An arginine in a loop of the target, nicotinamide-nucleotide adenylyltransferase from Thermoplasmata, offered a binder both a positive side chain and a backbone available for hydrogen bonding. The site around it mixed aromatic residues, small polar ones and further positive charges. The starting binder was a 118-residue nanobody (VHH) that reached into this site with its CDR3.

Target sequence: MIVLFIGRFQPFHKGHLEVIKLYASKAEKILIGVGSAQYHHTLDNPFTYEERREMIRKSLEAEGIENFEIYPINDIHDYQRWVDHVASSLPKFDLVIARNPTTLKLFENKGYKVEKLPLLGGKDCRGSVIRKRMAEGKEWKHLVPAEVARYIEEIDGLSRIRQFYNSLLN

Starting nanobody: EVQLVESGGGLVQPGGSLRLSCAASGFEFRLYYMSWVRQAPGKGLEWIGRIEGRGGTEYNPSLKSLVTISRDNSKNTLYLQMNSLRAEDTATYYCARQDDFDPFFDYWGQGTTVTVSS

Structure prediction before any mutation:
Amino acid sequence: MIVLFIGRFQPFHKGHLEVIKLYASKAEKILIGVGSAQYHHTLDNPFTYEERREMIRKSLEAEGIENFEIYPINDIHDYQRWVDHVASSLPKFDLVIARNPTTLKLFENKGYKVEKLPLLGGKDCRGSVIRKRMAEGKEWKHLVPAEVARYIEEIDGLSRIRQFYNSLLN
Amino acid sequence: EVQLVESGGGLVQPGGSLRLSCAASGFEFRLYYMSWVRQAPGKGLEWIGRIEGRGGTEYNPSLKSLVTISRDNSKNTLYLQMNSLRAEDTATYYCARQDDFDPFFDYWGQGTTVTVSS
Repeated sequence: MIVLFIGRFQPFHKGHLEVIKLYASKAEKILIGVGSAQYHHTLDNPFTYEERREMIRKSLEAEGIENFEIYPINDIHDYQRWVDHVASSLPKFDLVIARNPTTLKLFENKGYKVEKLPLLGGKDCRGSVIRKRMAEGKEWKHLVPAEVARYIEEIDGLSRIRQFYNSLLN
Repeated sequence: EVQLVESGGGLVQPGGSLRLSCAASGFEFRLYYMSWVRQAPGKGLEWIGRIEGRGGTEYNPSLKSLVTISRDNSKNTLYLQMNSLRAEDTATYYCARQDDFDPFFDYWGQGTTVTVSS
């Protein structure tokens, strides 16, 4: 069974990791679809696809998870064609796992098997909360895998995010 | 708790105009990109456009000349202005917030229904 997990991963956080840990033990392979792959250096999408891929890869390797592949999925403005767009960007998959009801509905309407994810990692373990904490100088490292925290520091990611928040507040 | 509540729908004649509102609460509205999406009876979801926190907009090219998205961050309110309405614009209109987990939206309103009928 090959599982597709789609997310933006801005950044990859412990909630995402818990999903992958749950399914990696059951699946032959997990395909990780990085959505909004064309967007970067913005408030909502501060990190590039390559930066997000490295955060994910390093975190999964640190957990001893090897049965994964990571692919970019660019956004398109055509929901009727979006599932076919995703499928053309990836190897074949058997099951789509997602939390978002739009994603589930679109795939299910095209005949794919879907599974709804529960909220994992707690209420604060969300990309928007983590990014806001980074901008405000609040604690955030406990919400992400250690490899993500290290990588963000290596690329000076806090400075990047704070610049976007300062620009918004002016 | 995140809440999005659409209003302003109703019956309108072809060629008419309508302004929809979306009241947002439970999050820091000005920091989020917000979108309008619609679903005609028996059809799939159609993205209308989005608006950034500072007001920059992006539209579905097929609807660009017909709609205007705006926001009032002091009132936590998102707006959709629709002009020159046609029967094919009959749909349920939803406002939605950008999802942290995937490339779509994590919170949707219940929608407001617009019927364009002669």

All structures and binding changes here came from a computational model, and none was measured. Residues were numbered sequentially along each chain, without an antibody numbering scheme. Each candidate was made from the current lead, the best design so far, and compared with it.

The first candidate carried F101->Y in CDR3. The phenylalanine had rested against target F5 and H16, with a hydrogen bond between its backbone and that of target R8, the loop arginine. Set against the starting design, the variant was predicted to be an equivalent binder, and it was not kept. The tyrosine preserved the backbone bond and the H16 contact, trading F5 for target H13, R99 and L119. Either ring apparently fitted.

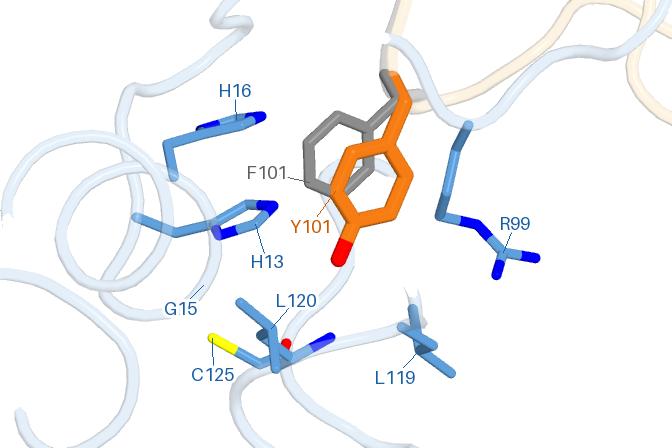
F101->Y, with the old side chain in gray, the new one in orange and target residues, including H13, H16, R99 and L119, in blue. Dashes in these pictures mark polar contacts in a single prediction; the discussion ignores those that don't recur across predictions.

E58->F replaced a CDR2 glutamate that had hydrogen-bonded to target H77. With this mutation in place, predicted binding was weaker than for the current lead. The variant could not be placed on the target reliably, so its contacts were unknown. A phenyl ring lacks the oxygens that let glutamate accept a hydrogen bond, which may have accounted for the loss.

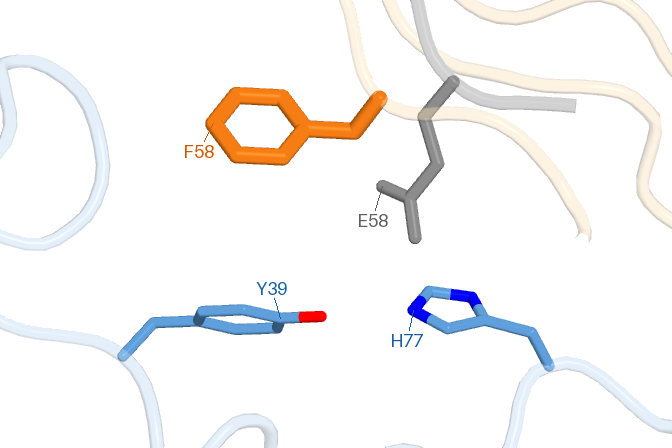
E58->F, shown with target Y39 and H77.

F101->L put an aliphatic side chain where the CDR3 ring had met target F5 and H16. For this variant, binding was expected to be weaker than the current lead's. No dependable pose emerged. Since tyrosine had been tolerated, the position seemed to prefer a flat aromatic ring beside the target's histidine, with hydrophobicity alone being insufficient.

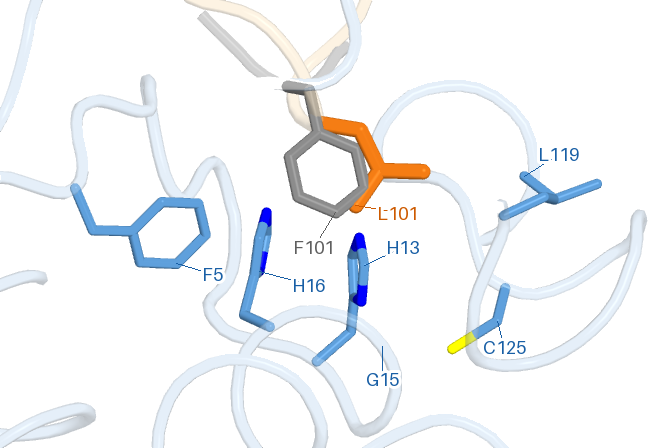
F101->L among target residues including F5, H13 and H16.

F104->L changed another CDR3 phenylalanine, which had lain against target Y79, W82, T102 and L106. In the model, this mutant looked like a large improvement, and it became the current lead. The leucine still touched target Y79, W82 and T102, and met T103 in place of L106. A smaller, more flexible hydrophobic side chain probably fitted more easily between the target's rings and threonines, although the modest shift in contacts did not explain the size of the gain.

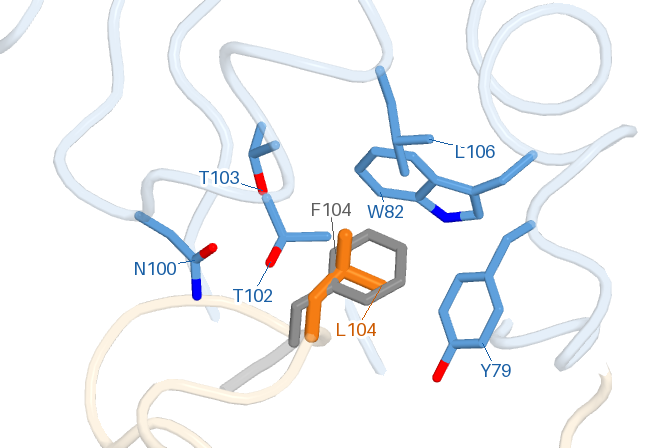
F104->L, with target Y79, W82, T102, T103 and L106 nearby.

Next came L104->I, which swapped that leucine, in contact with target Y79, W82, T102 and T103, for its isomer. Relative to the current lead, computed affinity was sharply lowered, so leucine stayed. The complex was too uncertain to read contacts from. Isoleucine has the same volume but branches next to the backbone, which suggested that shape or loop conformation mattered here as well as size.

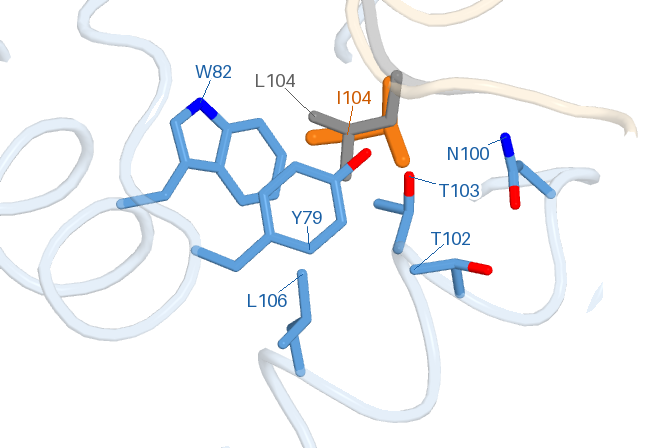
L104->I beside target residues including Y79, W82, T102 and T103.

Y32->F removed the hydroxyl from a CDR1 tyrosine that had hydrogen-bonded to target S128. Set against the current lead, the variant was a stronger predicted binder, and the mutation was carried forward. The phenylalanine only grazed S128, so the contacts did not explain the gain. One possibility was that the hydrogen bond had not repaid the cost of stripping water from the hydroxyl, especially as the serine already had a partner in binder D100.

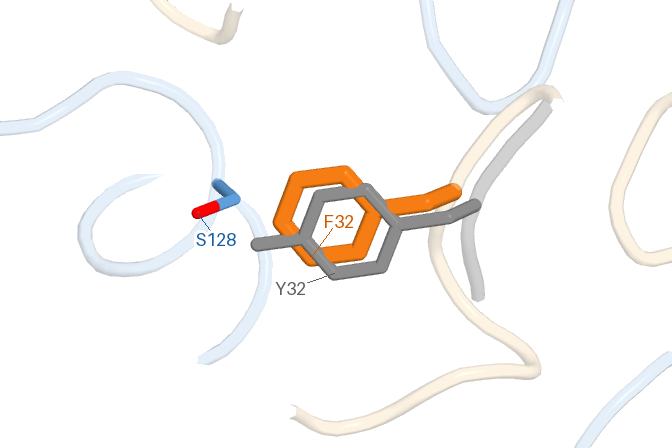
Y32->F next to target S128.

G56->R + F105->N combined mutations in CDR2 and CDR3. The glycine had made no consistent contact with the target, while the phenylalanine had leaned on target Y79 and bonded through its backbone to target N100. With both in place, modelled binding was stronger than for the current lead, and this candidate took over.

Binder R56 likewise found no lasting partner. Binder N105 hydrogen-bonded to target Y79, and its backbone bonded to target T102 as well as N100. Elsewhere, binder V37 met target Y79, the backbone of binder L104 bonded to target N100, and binder F101 gained target R126 while losing F5. The added hydrogen bonds around CDR3 were a plausible cause, but neither mutation was tried alone, so the credit could not be assigned.

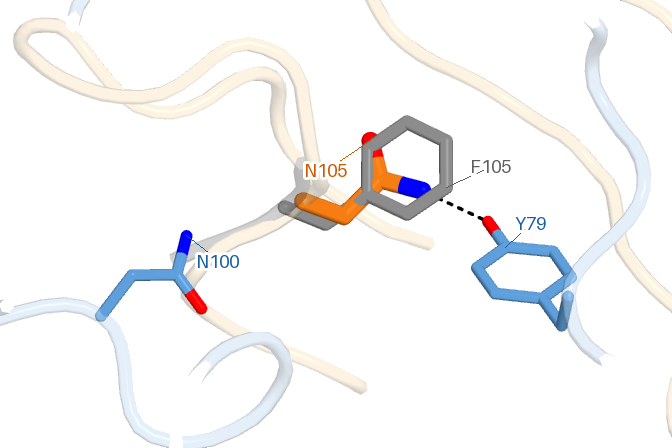
F105->N, shown with target Y79 and N100.

D100->Y + F101->W enlarged adjacent CDR3 residues. The aspartate had formed a salt bridge with target R131, sat against G127 and S128, and hydrogen-bonded to both the backbone and side chain of that serine. The phenylalanine had touched target H13, H16, L119 and R126 while holding its backbone bond to R8. For this pair, binding was expected to be far weaker than the current lead's. The model settled on no reliable arrangement. Loss of the aspartate's polar contacts, crowding by the larger rings, or both could have been responsible.

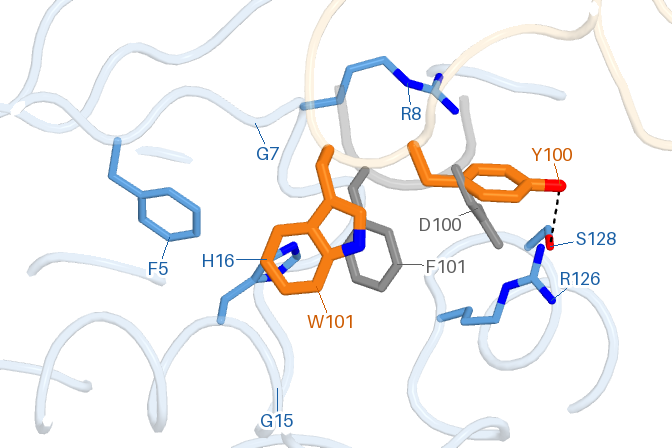
D100->Y + F101->W, with target residues including R8, H16, R126 and S128.

F101->Y was then tried on the updated CDR3, where the phenylalanine lay against target H13, H16, L119 and R126. The mutant looked like an improvement in the prediction and became the current lead. The tyrosine contacted target F5, H16 and R99 and retained the backbone bond to R8. Binder D100 gained its own backbone bond to R8, though it also came near the like charge of target D44, and binder F32 lost touch with target S128. The same mutation had been neutral in the starting design, so the intervening changes had probably altered how the loop sat.

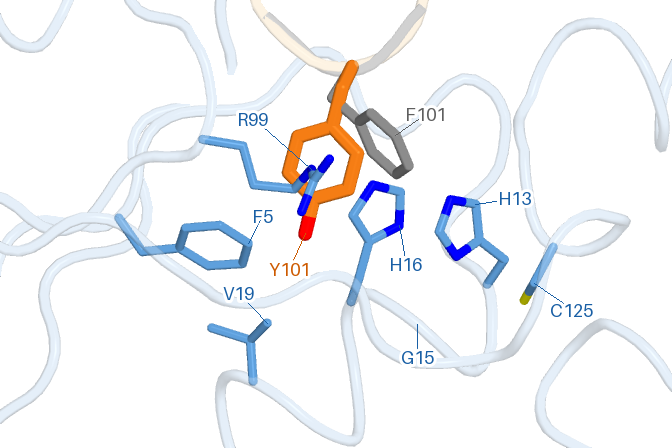
F101->Y among target residues including F5, H13, H16 and R99.

G53->K + P103->T changed a CDR2 glycine that had brushed target L43 and L168, and a CDR3 proline nestled against target I6, R8, G35 and W82. Relative to the current lead, predicted affinity was greatly lowered. The lysine formed a salt bridge with target D44 but also approached the positive R131, and the threonine touched only target G35 and S36. Among other shifts, binder E28 and L31 lost their packing against target K132 and Y165, respectively. Charge repulsion or loss of the proline's fit and rigidity may have outweighed the new salt bridge, but the two mutations were not separated.

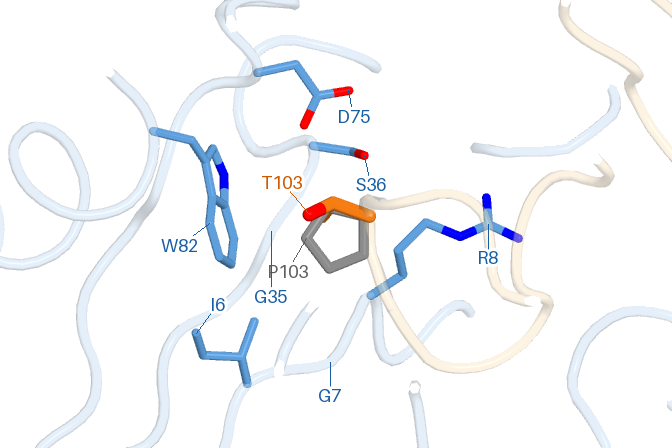
P103->T, with target residues including I6, R8, G35, S36 and W82.

D102->N + D106->T removed two negative charges from CDR3. Binder D102 had contacted target N100 and hydrogen-bonded to target T103, whereas binder D106 had only skimmed target N100 and P101. Set against the current lead, the variant was predicted to be a much weaker binder. It yielded no trustworthy pose. The closer involvement of D102 made it the likelier source of the loss, though either aspartate could have supported the loop's shape.

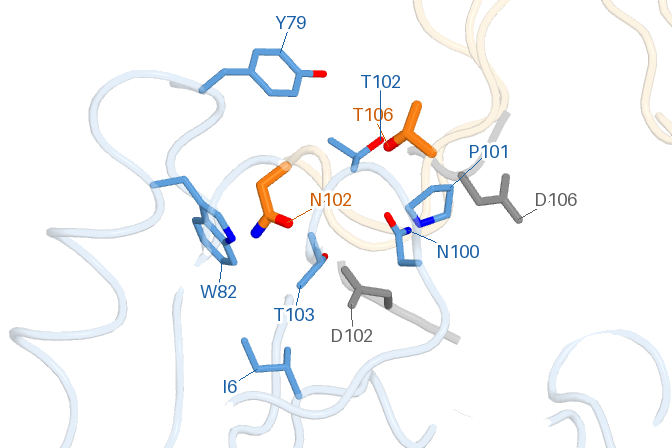
D102->N + D106->T laid onto the earlier design's pose, with target residues including N100, P101 and T103.

D100->T + L104->Y altered two parts of CDR3. The aspartate had salt bridges to target R8 and R131 alongside its hydrogen bonds to S128. The leucine had fitted against target W82, T102 and T103, with a backbone bond to target N100. With these mutations in place, computed binding was far weaker than for the current lead. The new contacts could not be established. Threonine gave up the charge and tyrosine restored a large ring where leucine had outperformed phenylalanine, so both were plausible liabilities.

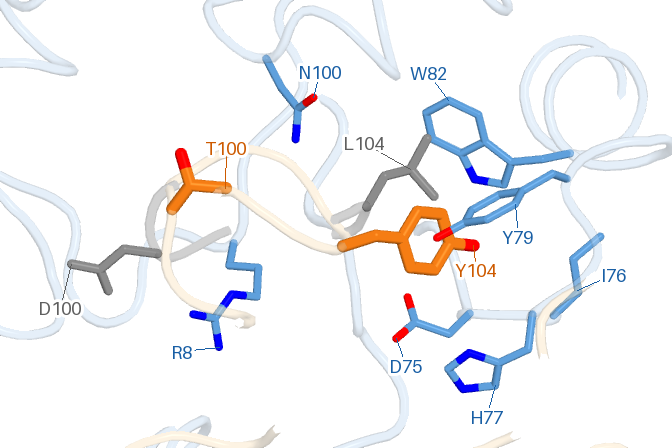
D100->T + L104->Y, with target residues including R8, Y79, W82 and N100.

E52->F replaced a CDR2 glutamate that had lain against target L43 and hydrogen-bonded to its backbone. For this variant, binding was expected to be much weaker than the current lead's. The phenylalanine met target Y39 instead, and the L43 contacts disappeared. An aromatic contact was apparently a poor substitute for a polar attachment to this target loop.

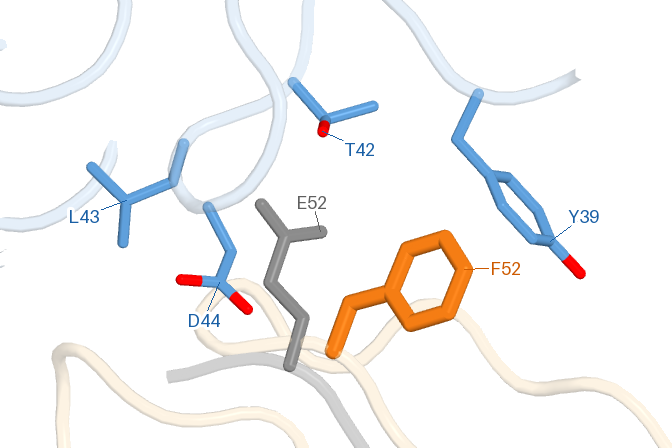
E52->F beside target Y39, T42, L43 and D44.

D100->Y, on its own, replaced the CDR3 aspartate that had linked target R8, S128 and R131. In the model, this mutant looked like a large step backward. It had no well-defined pose, but the result showed that this mutation could cause a severe predicted loss without F101->W. Every candidate lacking the aspartate had fared badly, consistent with a need for a small, negative side chain between the target's arginines.

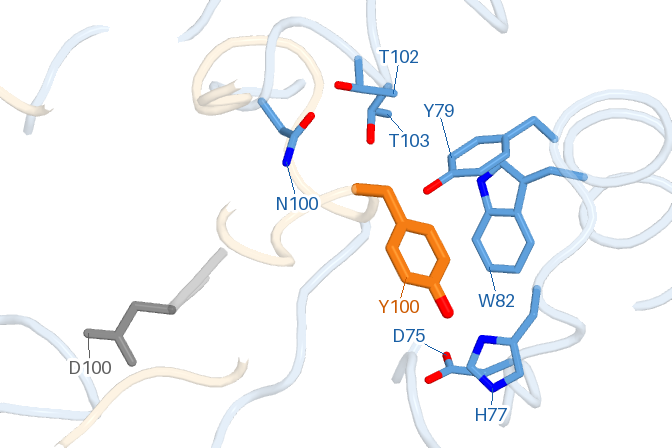
D100->Y laid onto the earlier design's pose, with target residues including D75, H77, Y79 and W82.

L104->I was also revisited, now that the leucine touched target W82, T102 and T103 and had a backbone bond to target N100. Relative to the current lead, predicted affinity was steeply lowered. The isoleucine kept that bond and the W82 and T102 contacts, but touched target Y79 in place of T103. Binder P103 lost contact with target W82, and backbone hydrogen bonds from binder D100 to target R8 and from binder L45 to target Q80 disappeared. Branching beside the backbone may have displaced the loop, which would also fit the earlier isoleucine result.

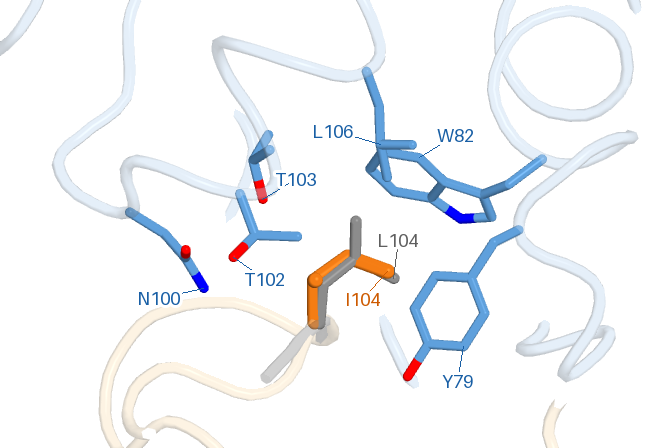
L104->I, with target residues including Y79, W82, N100, T102 and T103.

The best design overall carried Y32->F + G56->R + F101->Y + F104->L + F105->N. It was predicted to bind far more strongly than the starting nanobody, and its interface was modelled with confidence.

Final nanobody: EVQLVESGGGLVQPGGSLRLSCAASGFEFRLFYMSWVRQAPGKGLEWIGRIEGRGRTEYNPSLKSLVTISRDNSKNTLYLQMNSLRAEDTATYYCARQDDYDPLNDYWGQGTTVTVSS

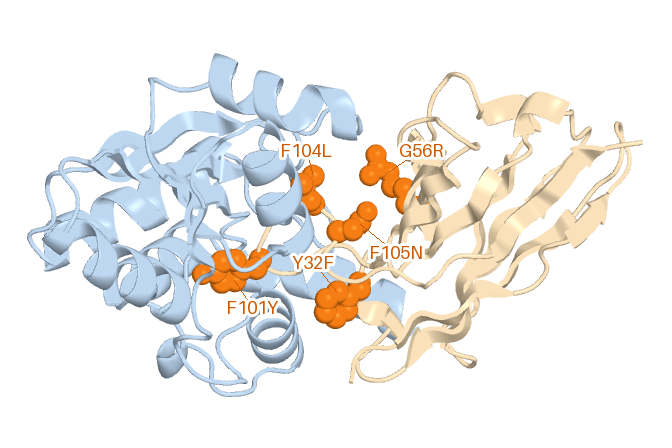
The whole final complex, with the target in pale blue, the binder in pale orange and the side chains that differ from the start as orange spheres.

The predictions favored an interface carried by binder CDR3 positions 99 to 105. They called for aspartate at 100 to engage target R8, S128 and R131, and an aromatic ring at 101 beside target H16, with tyrosine preferred in the later background. Leucine suited 104, against target W82, T102 and T103. Binder D102 and P103 appeared worth retaining, and asparagine at 105 supplied a hydrogen bond to target Y79, although all three were tested only in paired mutations, as was R56.

Outside CDR3, the predictions favored phenylalanine over tyrosine at binder position 32, and glutamates at 52 and 58, which in the final design hydrogen-bonded to the backbone of target L43 and to target Y39, respectively. They argued against aromatic replacements for the acidic residues at 52, 58 and 100, against leucine at 101, and against isoleucine or a bulky ring at 104.